Design review of a minibinder for a Pseudomonas Imm50 family immunity protein

Target sequence: MKYWNDFEGSVFFNMVFSRLVEIDEVKLFSLSVDNNASVLTLAFNIKELPDRPPLKWKEFNSCRIGVSCSEVSDLSVKNIPTTSLLKVKIEPHGSRFRISVGAADSIIEFTAAYLRLHDPSVYVALDDIED

Starting binder sequence: EWIITEGLEFTLKEGGERYRVSIWLYENEEGEERLLIEIFNLNGFSEIIFEEIVKDDILEIDVSDEQRELFEKIVEKVKETNLFRPAKLVIKE

Computed backbone of the complex, before any changes:
């Protein structure tokens, strides 16, 4: 899978982005595992910003997307940095998907039957972490 | 149906701890507004969530005495932006 635009659940994403957006580098915001439902949810900051925002959206400089992954198996997690850019890869794995999110020393890998893109959220992030 | 119309995220320090603060303003079809503040303690891995309906264009925050210093810094930081209708967040007495 090459573009966020190709996900199930991407209708709103495709309304607010006028072009194809490649699945590439992200900042990982959160990883959540619901073992009872066999669901893994990832939230990412992507560098691209919507170029067709709804009129009610105010000023923003940041875009966050979510992916929920169902019927998860073979989950492996090694060293999860919160501030580094991570490469996302989503490849066919039989009738399922193999997902990897990682850098040289960090990886989250798993297999999932179904992937769903959550609608993007936009916001203003302040550049200065100093008080 | 609630739609996010404004969002702001920053980090700050208070009492030797670092916090990630996220503030979201939601609007429904009737024009009602709801404020959500999420405060994550990056050192202690705890979270405080505050959610209120906006009344009369003023966002009042009812905080405990122990949270007052933290929320005062949050309000001050919001006032530095043009978001949330020039930062009319107030701490309830």
């Amino acid at each position: 899978m090459k573009y966020w635009n190709d996900f199930e659940g991407s209708v709103f994403f495709n309304m607010v982005f006028s072009r194809l957006v490649e699945i590439d580098e992200v900042k990982l915001f959160s990883l959540s595992v619901d073992n009872n439902a066999s669901v893994l949810t990832l939230a990412f900051n992507i560098k691209e910003l919507p170029d067709r925002p709804p009129l009610k959206w105010k000023e923003f400089n940041s875009c966050r997307i979510g992916v929920s992954c169902s019927e998860v198996s073979d989950l492996s997690v090694k060293n999860i940095p919160t501030t580094s850019l991570l490469k996302v890869k989503i490849e066919p794995h039989g009738s399922r998907f193999r997902i990897s999110v990682g850098a040289a020393d960090s990886i989250i890998e798993f297999t999932a039957a179904y992937l769903r893109l959550h609608d993007p959220s936009v916001y203003v992030a302040l550049d200065d972490i100093e008080d | 149906e609630w739609i996010i119309t404004e969002g702001l995220e920053f980090t700050l320090k208070e009492g030797g701890e670092r916090y990630r603060v996220s503030i979201w303003l939601y609007e429904n079809e009737e024009g009602e507004e709801r404020l959500l503040i999420e405060i994550f303690n990056l050192n202690g891995f705890s979270e405080i969530i505050f959610e209120e309906i906006v009344k009369d264009d003023i966002l009042e925050i009812d905080v405990s005495d122990e949270q007052r210093e933290l929320f005062e810094k949050i309000v001050e930081k919001v006032k530095e932006t043009n978001l949330f209708r020039p930062a009319k967040l107030v701490i309830k007495e």

The target was an Imm50 family immunity protein, or possibly one domain of it, from an unclassified Pseudomonas, and the binder was a 93-residue minibinder. All structures and binding outcomes here were computed, and none was checked by experiment.

The site combined a target strand around Tyr123, Val124 and Leu126, the nearby strand residues Phe29 and Arg64, and a loop carrying Lys56, Trp57 and Lys58. The binder's first strand lay along it, with backbone hydrogen bonds from Gly7 and Glu9 to the target strand and from Thr5 to the loop. Salt bridges joined binder Glu9 to target Arg64 and binder Glu27 to target Lys56. Each mutant was made from the best binder so far, the incumbent, and compared with it.

All told, the R20F+T81F mutant was predicted to bind more weakly than the starting design. On the binder's second strand, Phe20 met target Phe29 as the arginine had, and on its helix Phe81 took over the threonine's contact with target Leu126. Binder Phe10, Thr11 and Lys77 also reached target Ile129. These contacts did not explain the decline, and neither mutation could be blamed alone.

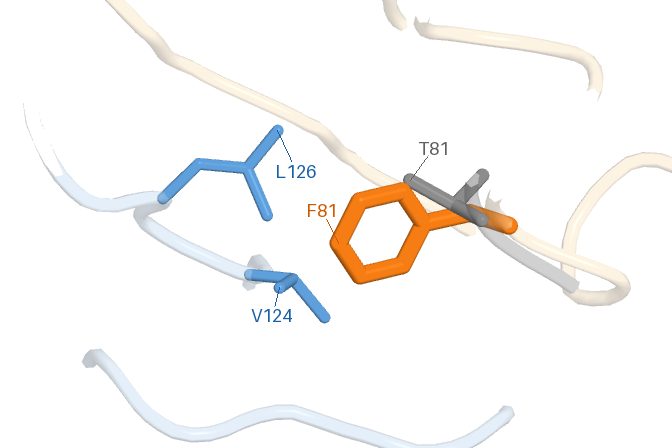
T81F is shown with target Val124 and Leu126, with the old side chain in gray, the new one in orange and target residues in blue. The close-ups each come from a single predicted structure, whose polar contacts are dashed; the text counts only contacts that most of the models share.

According to the prediction, I3L+E27D bound worse than the incumbent. In the binder's first strand, Ile3 had only grazed target Trp57, whereas Leu3 rested against target Lys56. Binder Asp27, on the second strand, kept the salt bridge to that lysine. The shorter acid may have held it in a poorer geometry, but the two mutations were not separated.

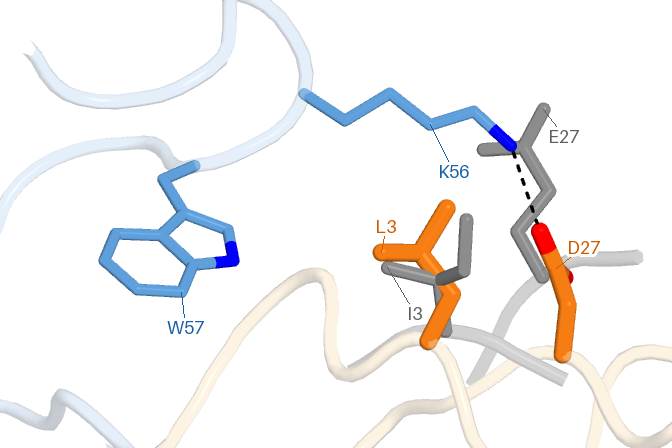
I3L+E27D is shown with target Lys56 and Trp57.

Predicted binding under F10A was impaired. Binder Ala10 still touched target Leu126, and binder Thr11, Leu12 and Lys77 gained contacts with target Ile129, but binder Leu8 lost its hold on target Val124. A methyl group offers much less nonpolar surface than a phenyl ring, which probably left this part of the strand less well supported.

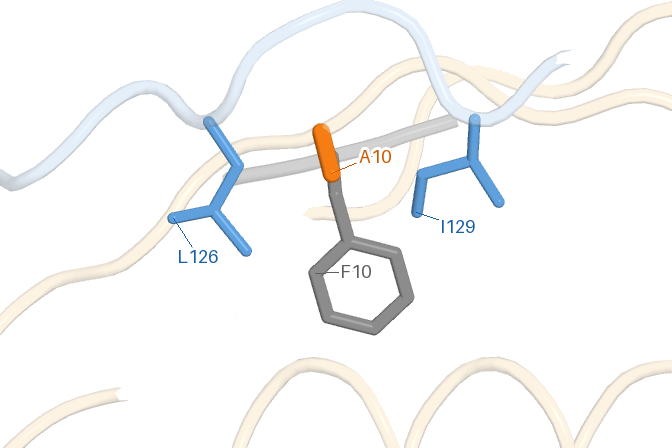
F10A is shown with target Leu126 and Ile129.

With E6P+E27D installed, the binder was predicted to be far inferior. Binder Glu6 had lain against target Lys58 while Glu27 paired with target Lys56, but the mutant could not be placed reliably on the target. Proline lacks an amide hydrogen and restricts the backbone, so it may have distorted the binding strand, although the aspartate could have contributed.

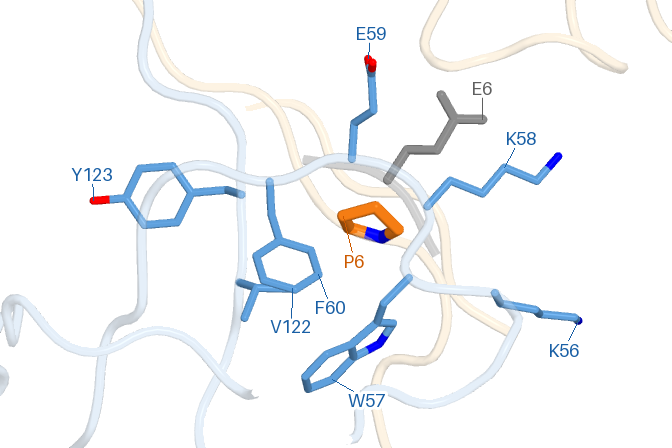
E6P is shown with the target stretch from Lys56 to Phe60 and with target Val122 and Tyr123.

Next came L12T, and the modelled binder was about as tight as the incumbent. Neither leucine nor threonine at this first-strand position made a lasting contact with the target, which fitted the indifference to a smaller, more polar side chain. The starting design remained the incumbent.

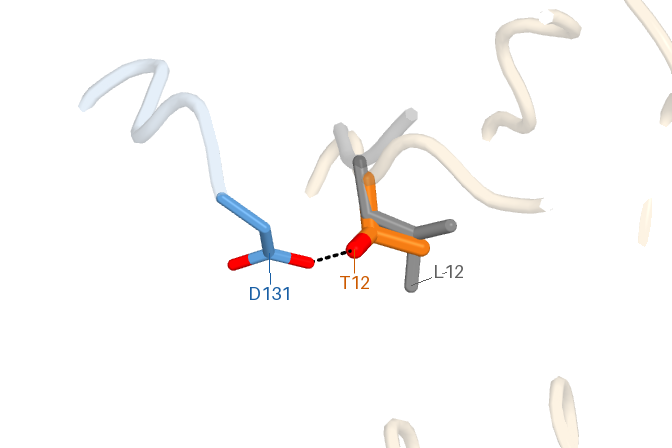
L12T is shown with target Asp131.

When introduced into this binder, E6Q+R85E improved predicted binding. Binder Gln6 kept the contact with target Lys58 and added a hydrogen bond to the backbone of target Glu59. An amide can donate such a bond, which a charged carboxylate cannot. In a binder loop, Arg85 had made no consistent contact, while Glu85 just brushed target Lys58. The new bond, the acid near the lysine, or both may have helped. Both mutations were carried forward in the new incumbent.

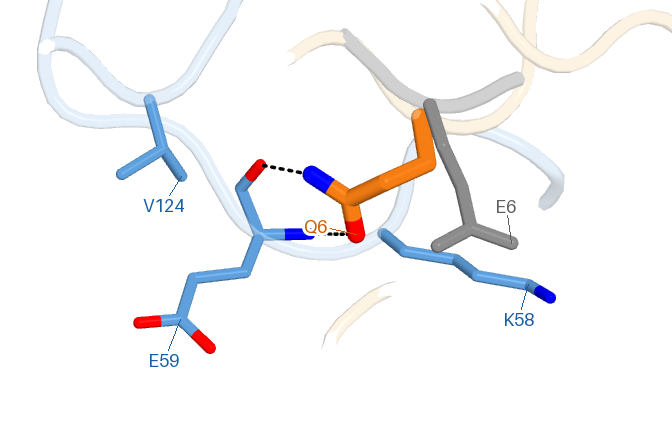
E6Q is shown with target Lys58, Glu59 and Val124.

Overall, the Q6K+L25F mutant was predicted to bind far more weakly. It replaced the binder glutamine bonded to target Glu59 and enlarged second-strand Leu25, which had lightly touched target Lys58. No dependable arrangement of the complex emerged. Repulsion between the new lysine and target Lys58, or crowding by the phenyl ring, could have been responsible.

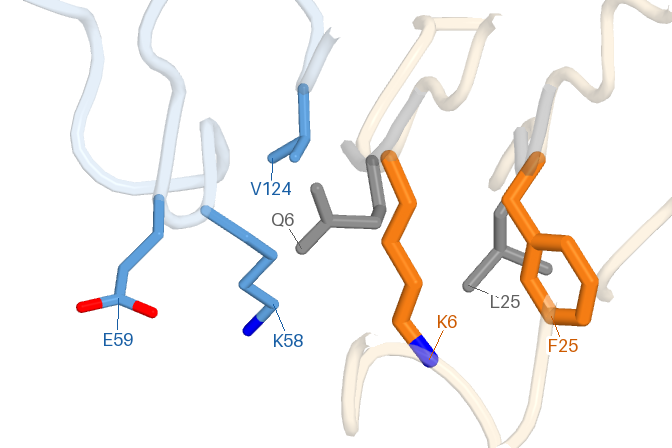
Q6K+L25F is shown with target Lys58, Glu59 and Val124.

The prediction had G7D+E9R binding far worse than the incumbent. Binder Gly7 and Glu9 had supplied the backbone pairing to target Val124 and Leu126, and the mutant found no credible position on the target. Arginine put a positive charge where an acid had met target Arg64, while aspartate added a side chain where the backbones ran close together. Either might have disrupted the pairing.

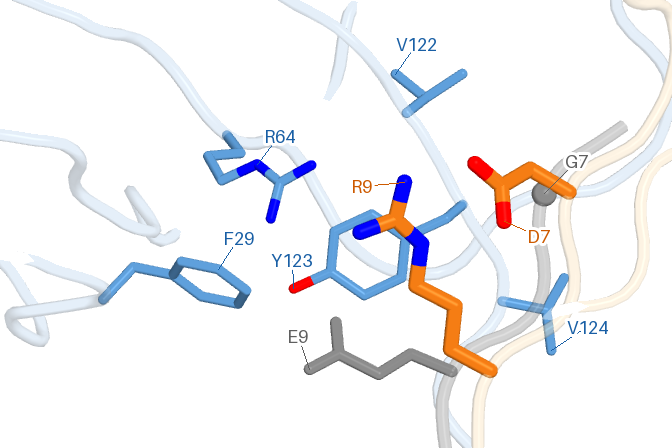
G7D+E9R is shown with target Phe29, Arg64, Val122, Tyr123 and Val124.

Under E9I, computed binding was severely impaired. Binder Ile9 kept the backbone bonds to target Val124 and Leu126, stayed against target Tyr123 and reached target Phe29, but the salt bridge to target Arg64 was gone. Binder Arg20 also left target Phe29, and binder Gln6 lost its bond to target Glu59. Isoleucine suits a strand, yet its nonpolar contact apparently could not replace the charge pair.

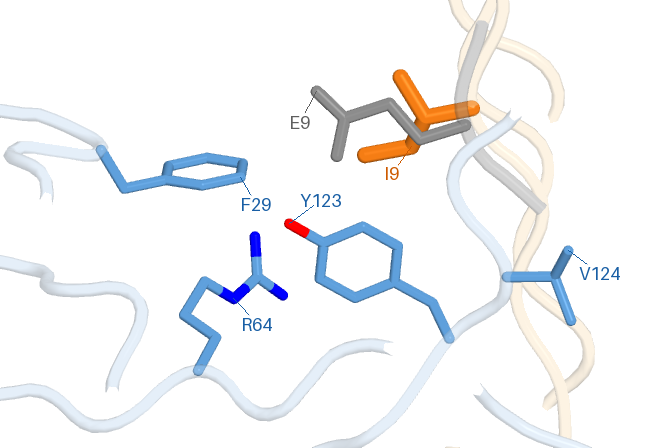
E9I is shown with target Phe29, Arg64, Tyr123 and Val124.

With L12P+E27K in place, the design was expected to be a much poorer binder. Binder Leu12 had had no regular partner, whereas Glu27 had lain against target Lys56 and formed a salt bridge with it. The mutant's placement was too uncertain to read contacts from. A proline in the strand and a lysine facing a lysine were both plausible causes.

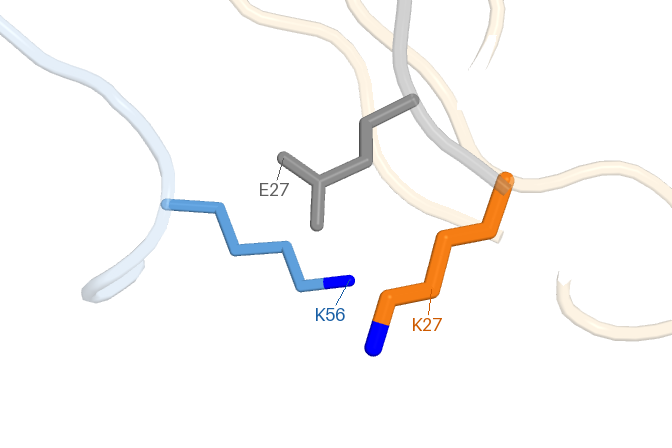
E27K is shown with target Lys56, with the mutant laid onto the earlier design's pose.

The F10K mutant came out as a far looser binder in the prediction. Binder Phe10 had sat against target Leu126, and with lysine there the complex had no well-defined arrangement. Together with the alanine result, this suggested that the position needed nonpolar bulk and tolerated a charge even less than a small side chain.

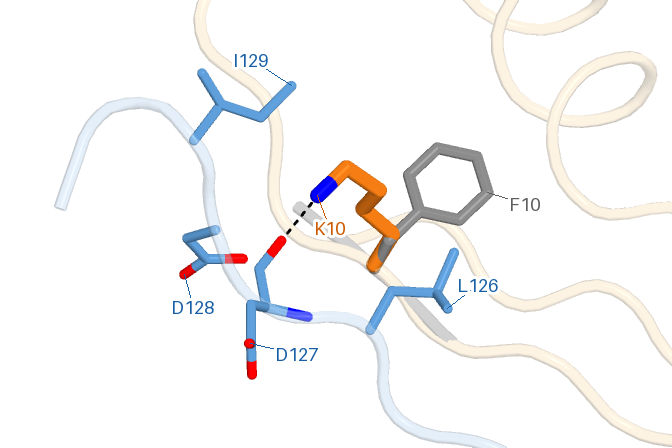
F10K is shown with target Leu126, Asp127, Asp128 and Ile129.

Introducing E9M+T81V greatly impaired predicted binding. Like isoleucine, binder Met9 kept the backbone pairing and touched target Phe29 and Tyr123 while giving up the salt bridge to target Arg64. The links from binder Gln6 to target Glu59 and from binder Arg20 to target Phe29 again disappeared. On the binder helix, Val81 met target Leu126 more fully than the threonine had. The resemblance to E9I pointed to position 9, though the valine was not tested alone.

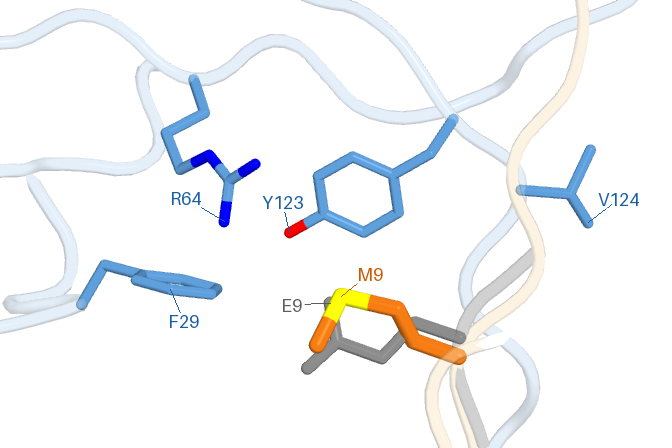
E9M is shown with target Phe29, Arg64, Tyr123 and Val124.

All told, the T5E mutant was predicted to bind more strongly. Binder Glu5 retained the backbone bond to target Lys58 and lay against that residue, where the threonine had lain against target Lys56. Binder Ile4 exchanged its hydrogen bond to target Trp57 for packing against Trp57 and Ser121. Binder Trp24 also reached target Ser121, while binder Gln6 came off target Lys58. An acid probably suited this lysine-bearing loop, although Glu5 showed no salt bridge and the neighbouring rearrangement may have mattered as much. T5E joined E6Q+R85E in the incumbent.

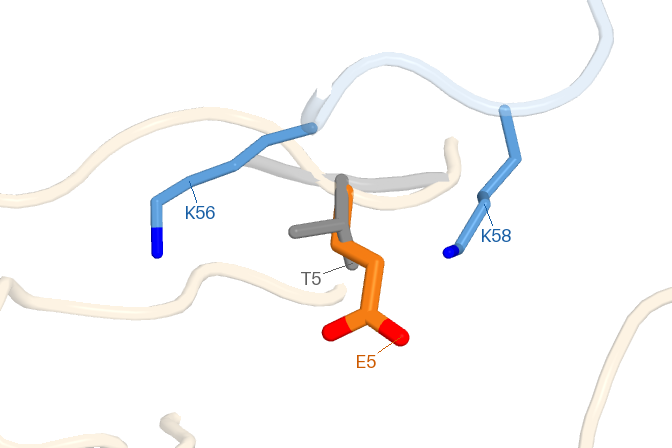
T5E is shown with target Lys56 and Lys58.

According to the prediction, E9I+K13R bound far worse than the new incumbent. Binder Ile9 again kept the backbone pairing and the contact with target Tyr123 but lost the salt bridge to target Arg64. Farther along the binder strand, Arg13 rested on target Asp131, where Lys13 had only skimmed target Glu130. Binder Ile3 and Ile4 lost their packing against target Lys56, Trp57 and Ser121. Whatever the arginine offered, it did not rescue E9I.

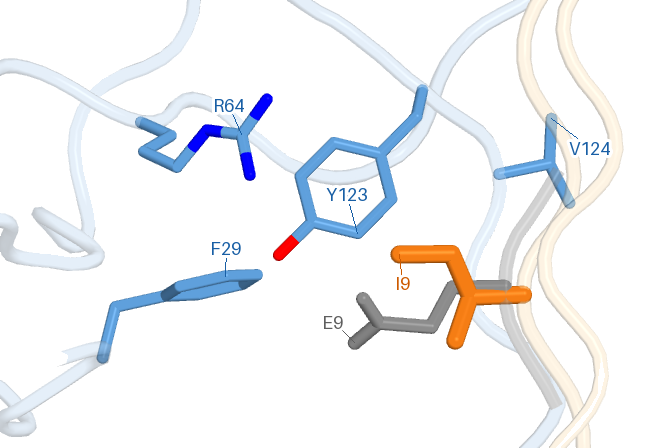
E9I is shown among target Phe29, Arg64, Tyr123 and Val124.

Modelled binding under W2F was sharply impaired. Neither ring at this binder loop position had a persistent contact with the target, so direct contacts did not explain the result. Binder Ile4 did lose its packing against target Trp57, as did binder Glu5 against target Lys58. The larger tryptophan may have helped hold the start of the binder strand in position.

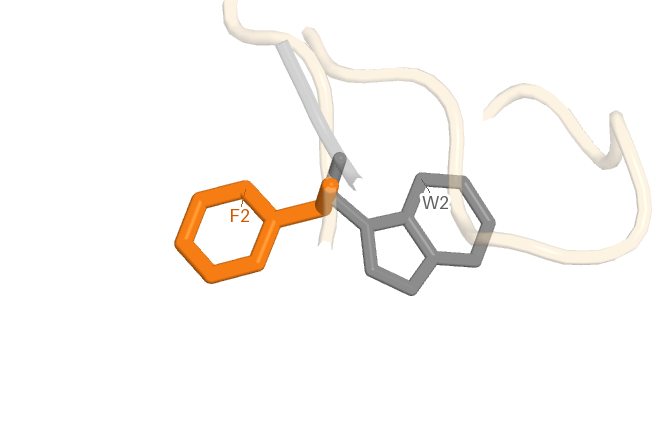
W2F is shown, with no target residue close enough to be drawn.

With E9F installed, the binder was predicted to be greatly inferior. Binder Phe9 preserved the backbone pairing and lay against target Tyr123, but could form no salt bridge with target Arg64. Binder Ile4 lost target Trp57 and Ser121, and binder Arg20 lost target Phe29. An aromatic ring thus fared like the other nonpolar replacements, supporting the inference that the negative charge mattered.

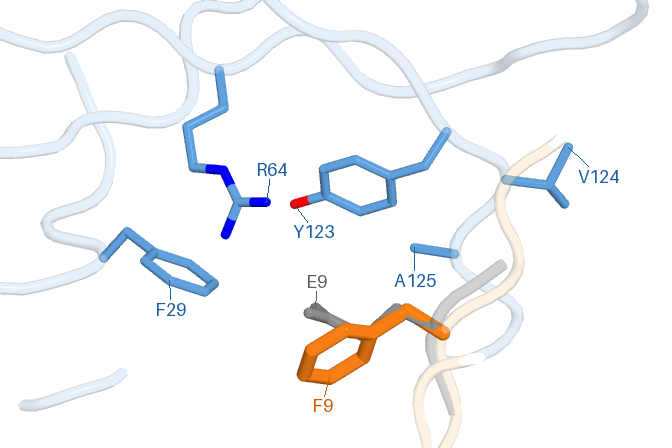
E9F is shown with target Phe29, Arg64, Tyr123, Val124 and Ala125.

T11P was evaluated next, and the computed binder was far looser than the incumbent. Binder Thr11 had been hydrogen bonded to target Asp128, and the mutant yielded no trustworthy bound structure. Proline has neither the hydroxyl nor the amide hydrogen of threonine, so it probably removed that bond and may also have bent the strand.

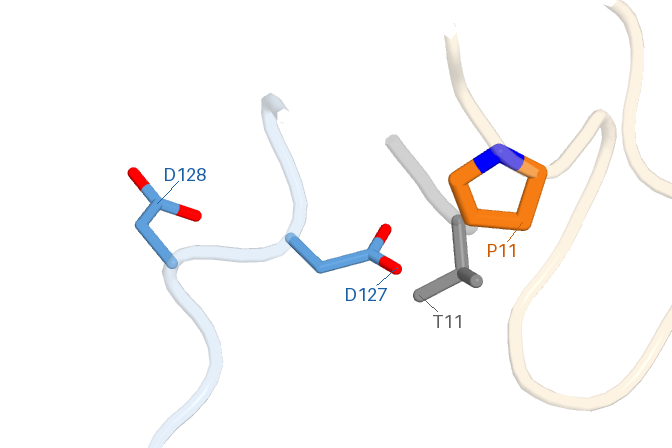
T11P is shown with target Asp127 and Asp128.

When introduced into this binder, K77R had essentially no effect on predicted binding. On the binder helix, Lys77 had touched target Leu126 and formed a salt bridge with target Asp128. Arg77 kept the leucine contact, lost the bridge and reached target Ile129. The exchange appeared roughly even, and the incumbent kept its lysine.

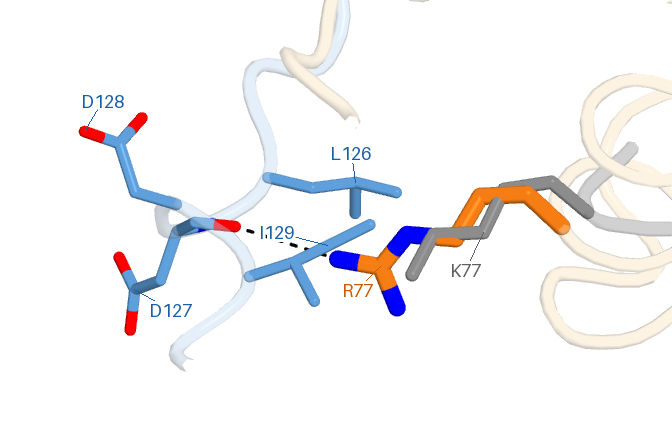
K77R is shown with target Leu126, Asp127, Asp128 and Ile129.

Taken as a whole, the T11P+K13R mutant was predicted to bind far more weakly. Binder Pro11 touched target Asp127 in place of the threonine's hydrogen bond to target Asp128, and binder Arg13 only grazed target Glu130 and Asp131. Binder Ile4 went from packing against target Trp57 back to a backbone hydrogen bond, and binder Glu5 lost its packing against target Lys58. Proline was the likelier cause, since it had produced a large loss alone.

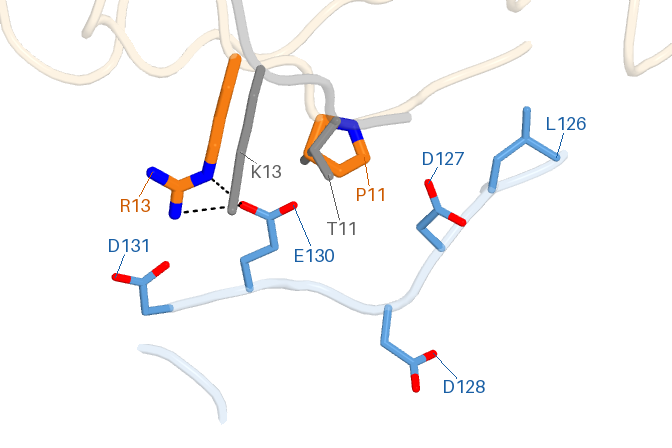
T11P+K13R is shown with target Leu126, Asp127, Asp128, Glu130 and Asp131.

The best design overall carried T5E+E6Q+R85E. It was predicted to bind far better than the starting design, and its interface was modelled with confidence.

Final binder sequence: EWIIEQGLEFTLKEGGERYRVSIWLYENEEGEERLLIEIFNLNGFSEIIFEEIVKDDILEIDVSDEQRELFEKIVEKVKETNLFEPAKLVIKE

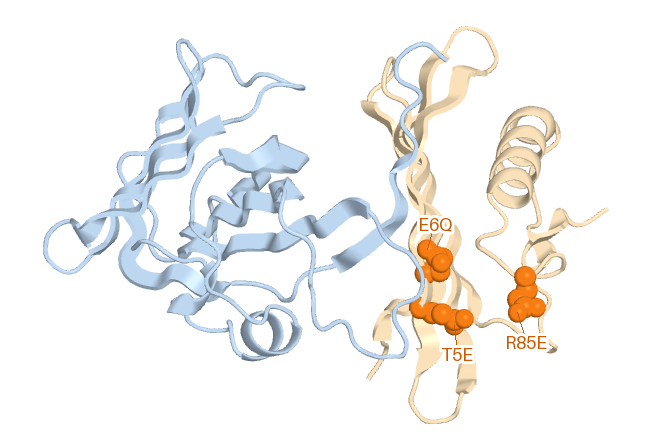
The whole final complex is shown with the target in pale blue, the binder in pale orange and the side chains that differ from the start as orange spheres.

The predictions favored a binder strand that paired its backbone with target Lys58 through position 5 and with target Val124 and Leu126 through Gly7 and Glu9. The clearest side-chain preference was for glutamate at binder position 9, facing target Arg64, followed by a large nonpolar residue at position 10 against target Leu126. In the best design, binder Leu8 covered target Val124 and Leu126, binder Trp24 covered target Ser121 and Tyr123, and binder Thr11 and Lys77 gave target Asp128 polar partners. Around target Lys56 to Glu59, the predictions favored acidic and hydrogen-bonding binder residues: Glu5, the retained Glu27, and Gln6 with Glu85, whose benefit was seen only as a pair.

The predictions disfavored nonpolar replacements for binder Glu9, alanine or lysine at position 10, proline at position 11, and phenylalanine in place of Trp2, despite that residue's lack of steady target contact. Other first-strand prolines, aspartate at binder positions 7 or 27, and positive charges at positions 6, 9 or 27 also looked best avoided, though each was seen only alongside a second mutation.